Biochemist: The target is large ribosomal subunit protein bL9 from Acidithiobacillus ferrooxidans.

Target sequence: MKVILLERINKLGRLGDVVEVRPGYGRNFLVPQGKAVVANQRNLEDFAARKAALEQVEAERLLAAQQRAAALADAMVTIALQAGEDGRLFGSVGLHDISAALAALGHEVAHSEIRLAGGPIKRIGEFPVRVHLHPEVELDVMVFVERA

Starting minibinder: QLTEETLEDFQDGFEFFMDEFEEYLEYLENGEEPDEDFLEEYSNAKQYFLIDMEIFLEAMEEELENQ

Computed backbone of the complex, before any changes:
């Protein structure tokens, strides 16, 4: 059964792709859930009219992510917490803390866009933190954790 | 209504889910976490199987009531 995807579905394809699927999967899941439409002539023509608008949305998302990355390129975030003499924090610095600190600098970065490979930061120091804005747009932002 | 299509869809949904479940078990055996792409497909296969099973069971119940 051929269908036109109305959203990105991992391992099947991208929005607007015409793909072959199991007939029951198309009929009982994809189509009723609004995730695809049957790839007949009428639906192909109707989708072609929508495709330009959808491609525009994708291009705008990439451009917006590139603009956000440019604004973040030289951002330096400082977070001050209580720490012992050995440099261990009483608490930790997590995704929400980094998100909040970026927001205080005027950068709207959701915690879901931040990657901490080693988990929460538990010491004073300097830490590169990966920010994922788009599948094609990633950068590191330096986070400075200081004694309050 | 119980039909060849209803039975085929149920069997197909079961096979698809079982294939995905076997792949999930491989992640566990290797001490690996499944990536988000796999977890999405696994969830979709599970939902599709549950839909097909519900359709099949309703068709079976209707068939028995008409006997």
């Amino acid at each position: 059964m051929k269908v036109i995807l109305l959203e990105r579905i991992n391992k099947l394809g991208r929005l607007g792709d015409v793909v072959e699927v199991r007939p029951g999967y198309g009929r009982n899941f994809l189509v009723p859930q609004g995730k695809a439409v049957v790839a007949n002539q009428r639906n192909l023509e109707d989708f072609a009219a929508r495709k330009a608008a959808l491609e525009q949305v994708e291009a705008e998302r990439l451009l917006a992510a590139q603009q956000r990355a440019a604004a973040l390129a030289d951002a330096m975030v400082t977070i001050a917490l209580q720490a012992g003499e050995d440099g261990r924090l009483f608490g930790s610095v997590g995704l929400h803390d980094i998100s909040a600190a970026l927001a205080a600098l005027g950068h709207e970065v959701a915690h879901s866009e931040i990657r901490l490979a080693g988990g929460p930061i538990k010491r004073i120091g300097e830490f590169p933190v990966r920010v994922h804005l788009h599948p094609e747009v990633e950068l590191d932002v330096m986070v400075f954790v200081e004694r309050a | 209504q119980l039909t060849e299509e209803t039975l085929e869809d149920f069997q197909d949904g079961f096979e698809f889910f079982m294939d995905e479940f076997e792949e999930y078990l491989e992640y566990l055996e290797n001490g690996e976490e499944p990536d988000e792409d796999f977890l999405e497909e696994y969830s979709n296969a599970k939902q599709y199987f549950l839909i097909d099973m519900e359709i099949f069971l309703e068709a079976m119940e209707e068939e028995l009531e008409n006997q």

Structural biologist: Every structure and binding effect we discuss is a computed prediction, not a measurement.

Biochemist: The first trial puts glycine in place of Tyr48, on the binder's second helix. What does the tyrosine touch?

Structural biologist: It lies against the target's Gly24, Tyr25 and Phe29 and hydrogen-bonds to the Tyr25 backbone. With glycine, computed binding goes down sharply, and no reliable pose emerges. This design probably depends on the ring to cover that patch. The starting design remains the running best.

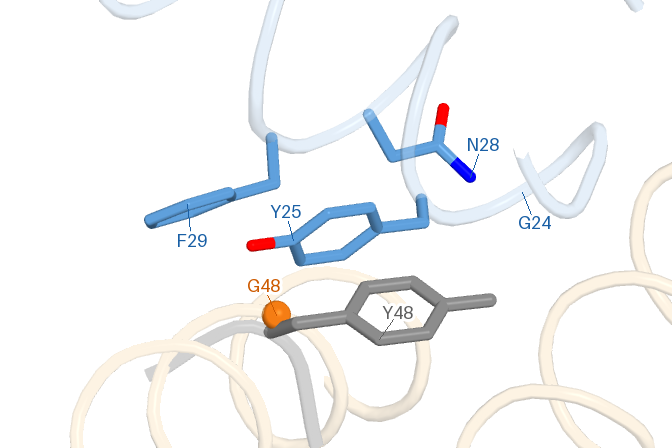
Glycine in place of Tyr48 near the target's Gly24, Tyr25, Asn28 and Phe29, with the old side chain gray, the new residue orange and the target blue. In every panel, a dashed line is a polar contact in that particular model; the description keeps to bonds found in a majority of the models.

Biochemist: What about aspartate in place of Glu41, tryptophan in place of Tyr48 and serine in place of Asp52?

Structural biologist: Glu41 forms a salt bridge with the target's Lys11, Tyr48 covers that patch, and Asp52 hydrogen-bonds to the target's Asn28. The variant ranks about level and is set aside. Tryptophan covers the same residues without the backbone bond, Asp41 bonds to the target's Asn10, and Ser52 has no lasting partner. The binder shifts, giving up the target's Arg27 but gaining salt bridges to Arg22 and Lys11, so gains may offset losses.

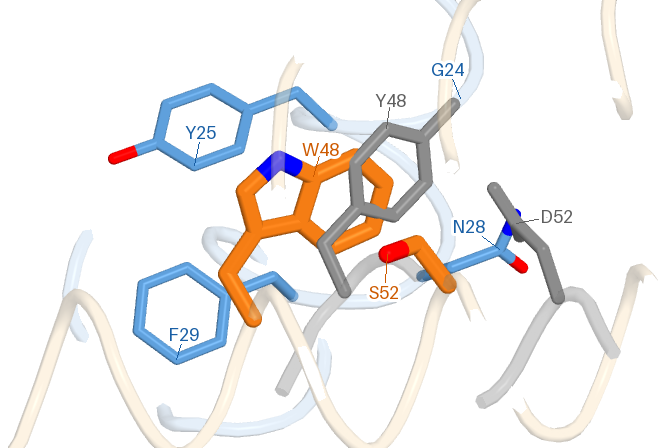
Tryptophan in place of Tyr48 and serine in place of Asp52, near the target's Gly24, Tyr25, Asn28 and Phe29.

Biochemist: And methionine in place of Phe38?

Structural biologist: Phe38, on the second helix, only grazes the target's Lys11. Computed binding is essentially unchanged, and the running best stands. Methionine makes no persistent contact, so there seems little to lose here.

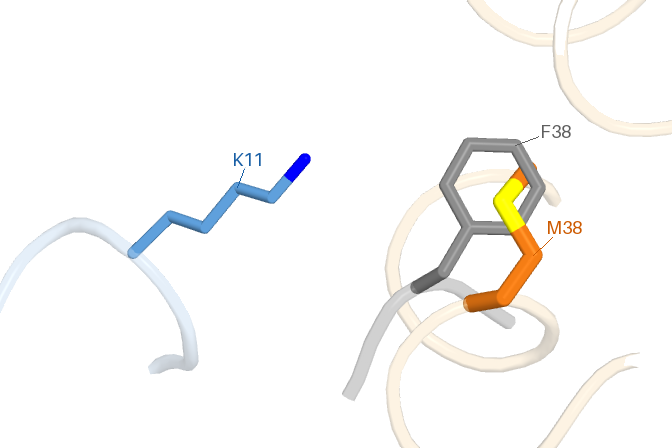
Methionine in place of Phe38, near the target's Lys11.

Biochemist: Next come alanine in place of Glu22, glutamine in place of Glu40 and serine in place of Glu41.

Structural biologist: Glu22, on the first helix, has no regular target partner. Glu40 hydrogen-bonds to the target's Asn10, and Glu41 pairs with its Lys11. This design ranks higher and becomes the running best. Ala22 and Gln40 make no steady contact, and Ser41 merely brushes Asn10 and Lys11. The binder's Glu20 now pairs with Lys11, while its Phe16 leaves the target's Arg22. Thinning out crowded acids may help, but no single mutation can be credited.

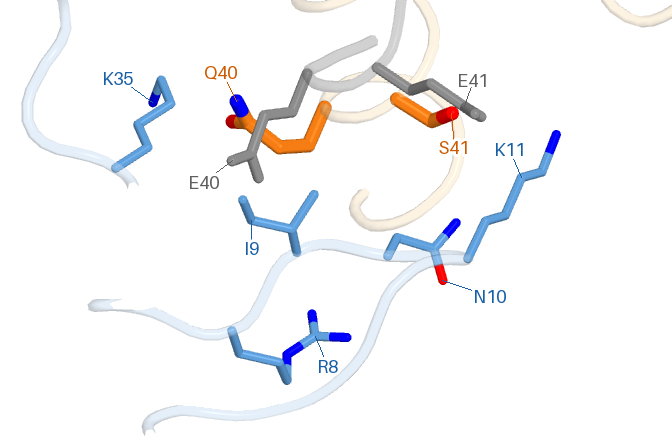
Glutamine in place of Glu40 and serine in place of Glu41, near the target's Arg8, Ile9, Asn10, Lys11 and Lys35.

Biochemist: How does isoleucine in place of Glu20 fare?

Structural biologist: Glu20 reaches from the first helix to make that salt bridge with the target's Lys11. The variant is much less likely to bind, by the model, and is dropped. It has no trustworthy pose. Isoleucine cannot balance the lysine's charge, which suggests the pairing matters.

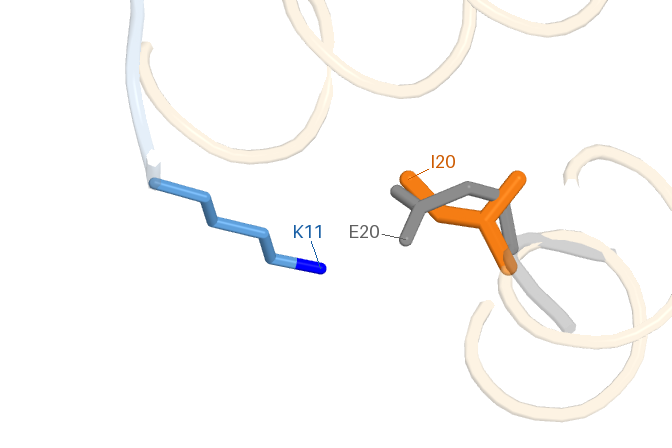
Isoleucine in place of Glu20, overlaid on the earlier pose near the target's Lys11.

Biochemist: Suppose we have glutamine in place of Asp9, asparagine in place of Tyr48 and leucine in place of Ile51.

Structural biologist: Asp9, on the first helix, pairs with the target's Arg27 and hydrogen-bonds to Asn28. Tyr48 still covers its patch, and Ile51 lightly touches the target's Asn28, Phe29 and Gln33. Computed binding goes down steeply, so none is kept. The model cannot place the binder with confidence. Losing the charge, the ring or both could be responsible.

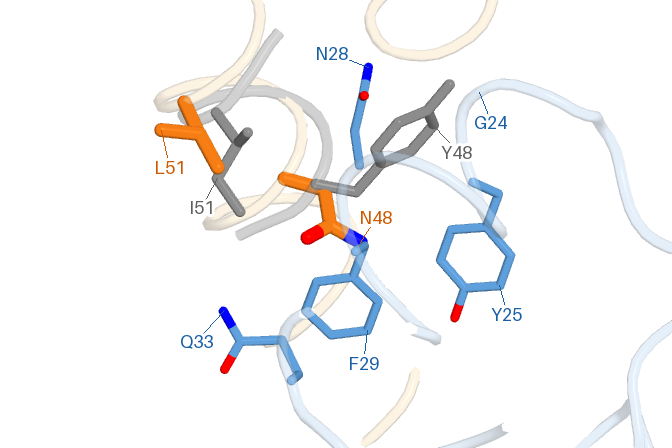
Asparagine in place of Tyr48 and leucine in place of Ile51, overlaid on the earlier pose near the target's Gly24, Tyr25, Asn28, Phe29 and Gln33.

Biochemist: What happens with asparagine in place of Asp9, methionine in place of Ser41 and serine in place of Gln47?

Structural biologist: Asp9 holds the target's Arg27 and Asn28, Ser41 skims its Asn10 and Lys11, and Gln47 rests on its Phe29. The combination ranks far lower and is discarded, with no dependable pose. Asparagine has aspartate's shape without its charge, so the lost salt bridge is a suspect, though extra bulk at 41 or a shorter side chain at 47 could also hurt.

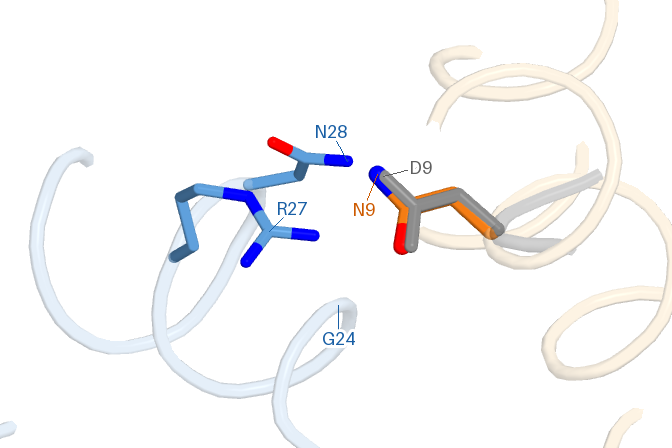
Asparagine in place of Asp9, overlaid on the earlier pose near the target's Gly24, Arg27 and Asn28.

Biochemist: Now take glutamine in place of Asp9, arginine in place of Asn44 and proline in place of Ile51.

Structural biologist: Asp9 has those same partners, Asn44 sits against the target's Phe29, and Ile51 is at the fringe of the interface. By the model, this one is far less likely to bind, and the running best holds. Its placement is uncertain, and each mutation is a plausible cause: glutamine removes an acid, arginine brings positive charge to a basic surface, and proline tends to break helices.

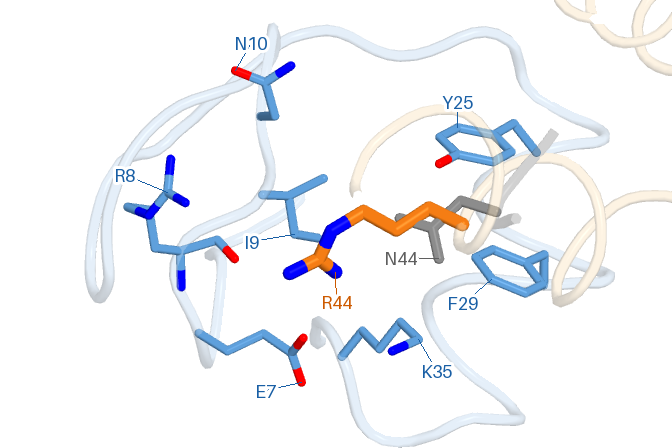
Arginine in place of Asn44, overlaid on the earlier pose near the target's Glu7, Ile9, Tyr25, Phe29 and Lys35.

Biochemist: What of glutamine in place of Glu23 and threonine in place of Asp37?

Structural biologist: Glu23 pairs with the target's Lys11. Asp37, early in the second helix, forms a salt bridge with the target's Arg8 and lies against Asn10, with a backbone hydrogen bond. Computed binding goes down a long way, and the pair is rejected. No convincing pose remains, perhaps because neutral side chains hold this basic loop poorly.

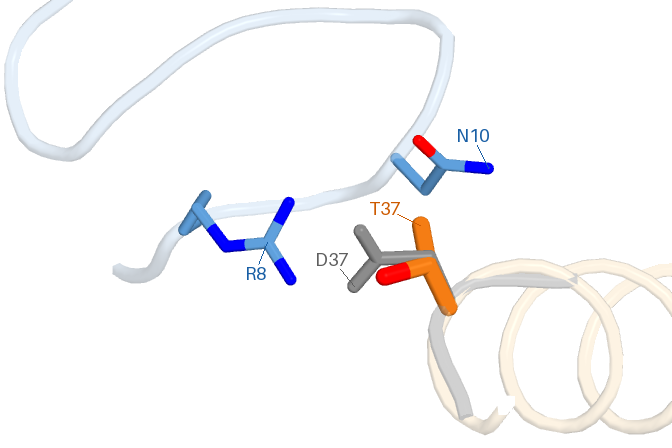
Threonine in place of Asp37, overlaid on the earlier pose near the target's Arg8 and Asn10.

Biochemist: Then there is glutamate in place of Ala22, aspartate in place of Ser41 and asparagine in place of Ser43.

Structural biologist: Of those, only Ser41 touches the target, faintly, at Asn10 and Lys11. The ranking hardly moves, so nothing carries forward. Asp41 hydrogen-bonds to Asn10 and leans on Lys11, while Glu22 and Asn43 find no stable partner. The binder's Phe16 regains the target's Arg22, but Asp37 loses its backbone bond to Asn10. It looks like an even trade.

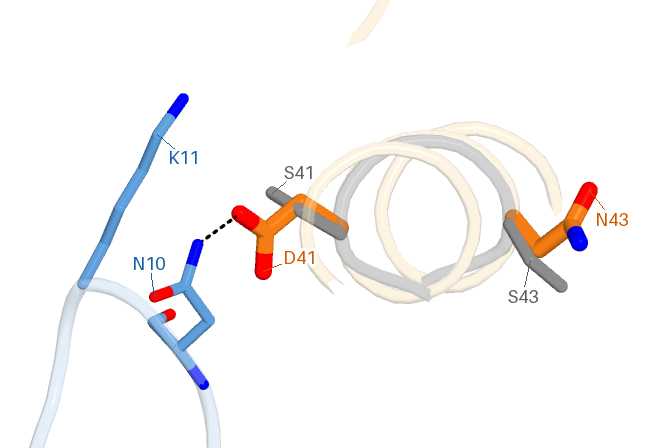
Aspartate in place of Ser41 and asparagine in place of Ser43, near the target's Asn10 and Lys11.

Biochemist: And histidine in place of Asp37, alone?

Structural biologist: Asp37 engages the target's Arg8 and Asn10. With histidine the design ranks much lower, so aspartate stays. There is no reliable pose to inspect, but this mutation isolates the position: a small acid apparently suits Arg8 better than a bulkier, mostly neutral ring.

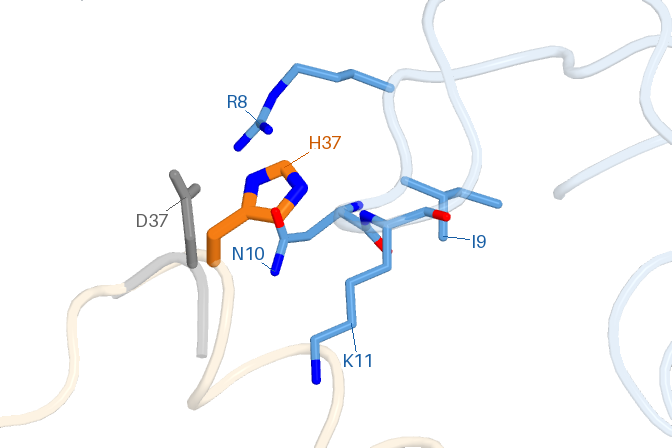
Histidine in place of Asp37, overlaid on the earlier pose near the target's Arg8, Ile9, Asn10 and Lys11.

Biochemist: How about aspartate in place of Phe16, valine in place of Phe38 and histidine in place of Gln47?

Structural biologist: Phe16, on the first helix, lies against the target's Tyr25. Phe38 grazes its Asn10, and Gln47 rests on its Phe29. Computed binding goes down heavily, and all are left behind. The model settles on no clear pose. A charged aspartate is probably a poor neighbor for the Tyr25 ring, though the other mutations may contribute.

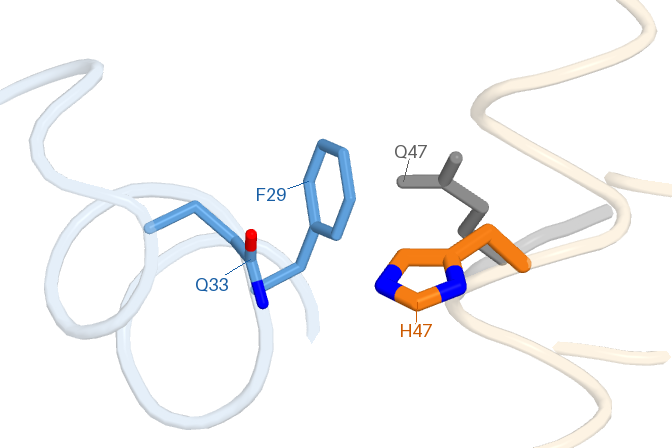
Histidine in place of Gln47, overlaid on the earlier pose near the target's Phe29 and Gln33.

Biochemist: What does methionine in place of Phe16 do?

Structural biologist: Phe16's partner is again the target's Tyr25. The design is more likely to bind, by the model, and takes over as the running best. Methionine touches the same residue, so the contacts don't explain the gain. Its flexible, nonpolar chain may simply fit the ring better.

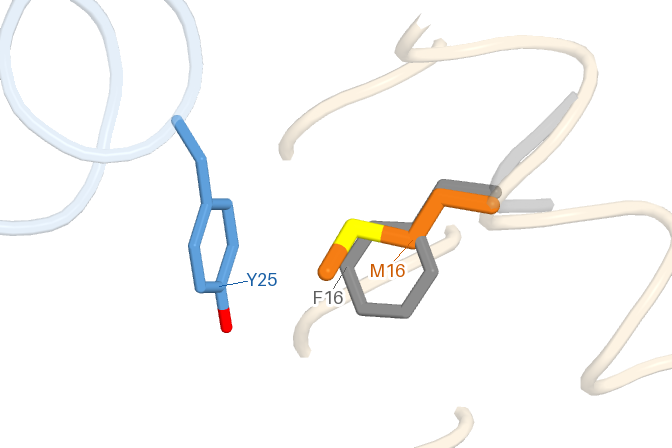
Methionine in place of Phe16, near the target's Tyr25.

Biochemist: Consider leucine in place of Glu15, phenylalanine in place of Glu23 and proline in place of Asp37.

Structural biologist: These acids pair with the target's Arg22, Lys11 and Arg8, respectively. The variant ranks far lower and is not kept. The pose shifts, and Leu15 and Phe23 have no steady hold on the target. Pro37 keeps the packing and backbone bond with the target's Asn10, but nothing with Arg8. The lost salt bridges are the likely cost.

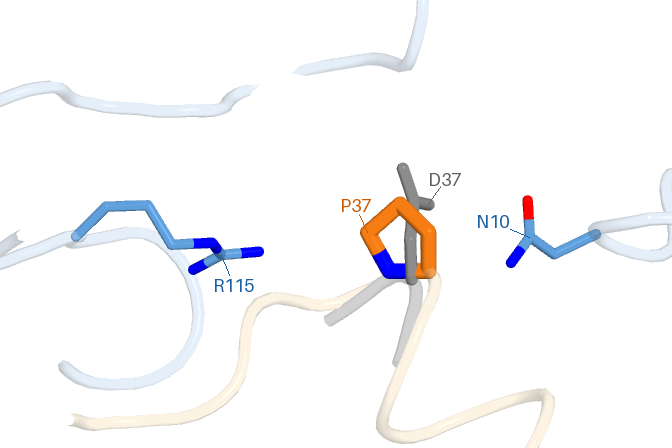
Proline in place of Asp37, with the old binder overlaid on the new pose, near the target's Asn10 and Arg115.

Biochemist: And tyrosine in place of Asn44?

Structural biologist: Asn44, midway along the second helix, touches just the target's Phe29. Computed binding goes up, making this the running best. Tyrosine lies against the target's Ile9, Phe29 and Lys35 and hydrogen-bonds to Glu7 and Lys35. A ring tipped with a hydroxyl seems well suited to a nonpolar patch with a charged rim.

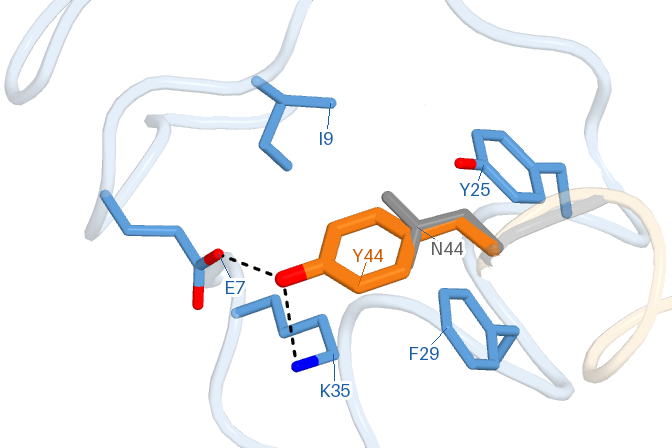
Tyrosine in place of Asn44, near the target's Glu7, Ile9, Tyr25, Phe29 and Lys35.

Biochemist: What about glycine in place of Tyr48 together with asparagine in place of Asp52?

Structural biologist: Tyr48 covers the target's Gly24, Tyr25 and Phe29 and bonds to the Tyr25 backbone, while Asp52 bonds to its Asn28. The pair ranks higher and becomes the running best. Gly48 scarcely touches Tyr25 and Phe29. Asn52 keeps the Asn28 bond and also meets Gly24, hydrogen-bonding to its backbone. The binder's Asp9 trades Asn28 for Gly24, and Met16 adds the target's Arg22.

Glycine here was very costly in the first trial, so context matters. Tyr44 may now cover Phe29 well enough to free the space at 48, and asparagine can donate a hydrogen bond where charged aspartate cannot. Neither mutation is tested alone in this background.

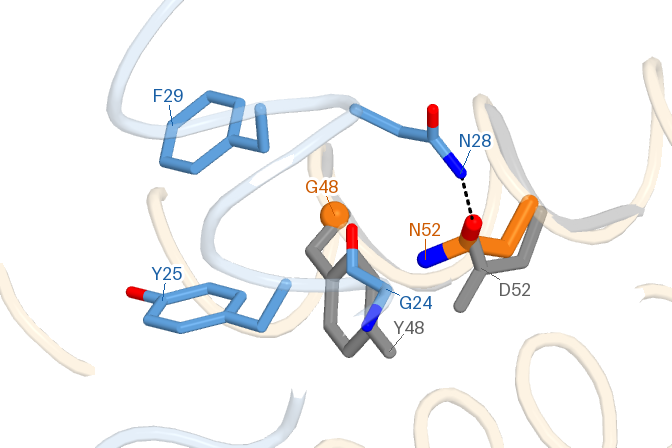
Glycine in place of Tyr48 and asparagine in place of Asp52, with the old binder overlaid on the new pose, near the target's Gly24, Tyr25, Asn28 and Phe29.

Biochemist: Which design is best overall?

Structural biologist: That last one, which carries Met16, Ala22, Gln40, Ser41, Tyr44, Gly48 and Asn52. It ranks far higher than the start, and its predicted interface is confident.

Final sequence: QLTEETLEDFQDGFEMFMDEFAEYLEYLENGEEPDEDFLQSYSYAKQGFLINMEIFLEAMEEELENQ

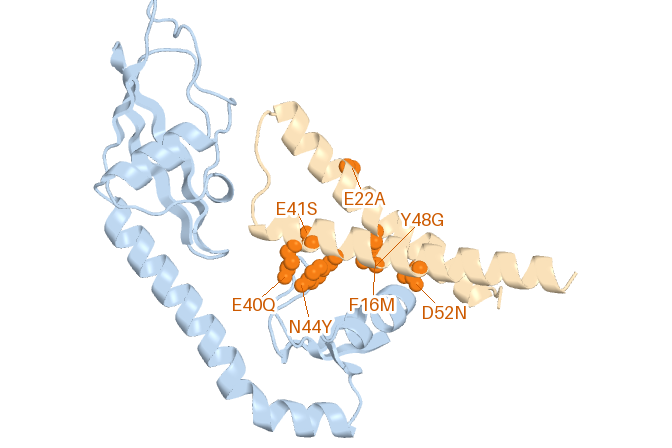
The whole final complex, with the target pale blue, the binder pale orange and side chains that differ from the start as orange spheres.

Biochemist: So what does this target want from a binder?

Structural biologist: The predictions favor acids facing its basic residues: the binder's Glu5 and Asp9 for Arg27, Asp12 and Glu15 for Arg22, Glu20 and Glu23 for Lys11, and Asp37 for Arg8. Single mutations support Glu20 and Asp37 most directly.

They also favor methionine at 16 against the target's Tyr25, and tyrosine at 44 across its Ile9 and Phe29, reaching Glu7 and Lys35. Neutral polar side chains supply hydrogen bonds, Gln40 and Ser41 to the target's Asn10 loop and Asn52 to its Gly24 and Asn28. The binder's Gln47, Ile51 and Ile55 complete the packing around the target's Asn28 and Phe29.

They argue against removing the acids at 20 and 37 and, less directly, against neutralizing Asp9 or Glu23, charging position 16, or putting arginine at 44 or proline at 51. Avoid stripping the ring from 48 without other support: glycine there is favored only in the design that also has Tyr44 and Asn52.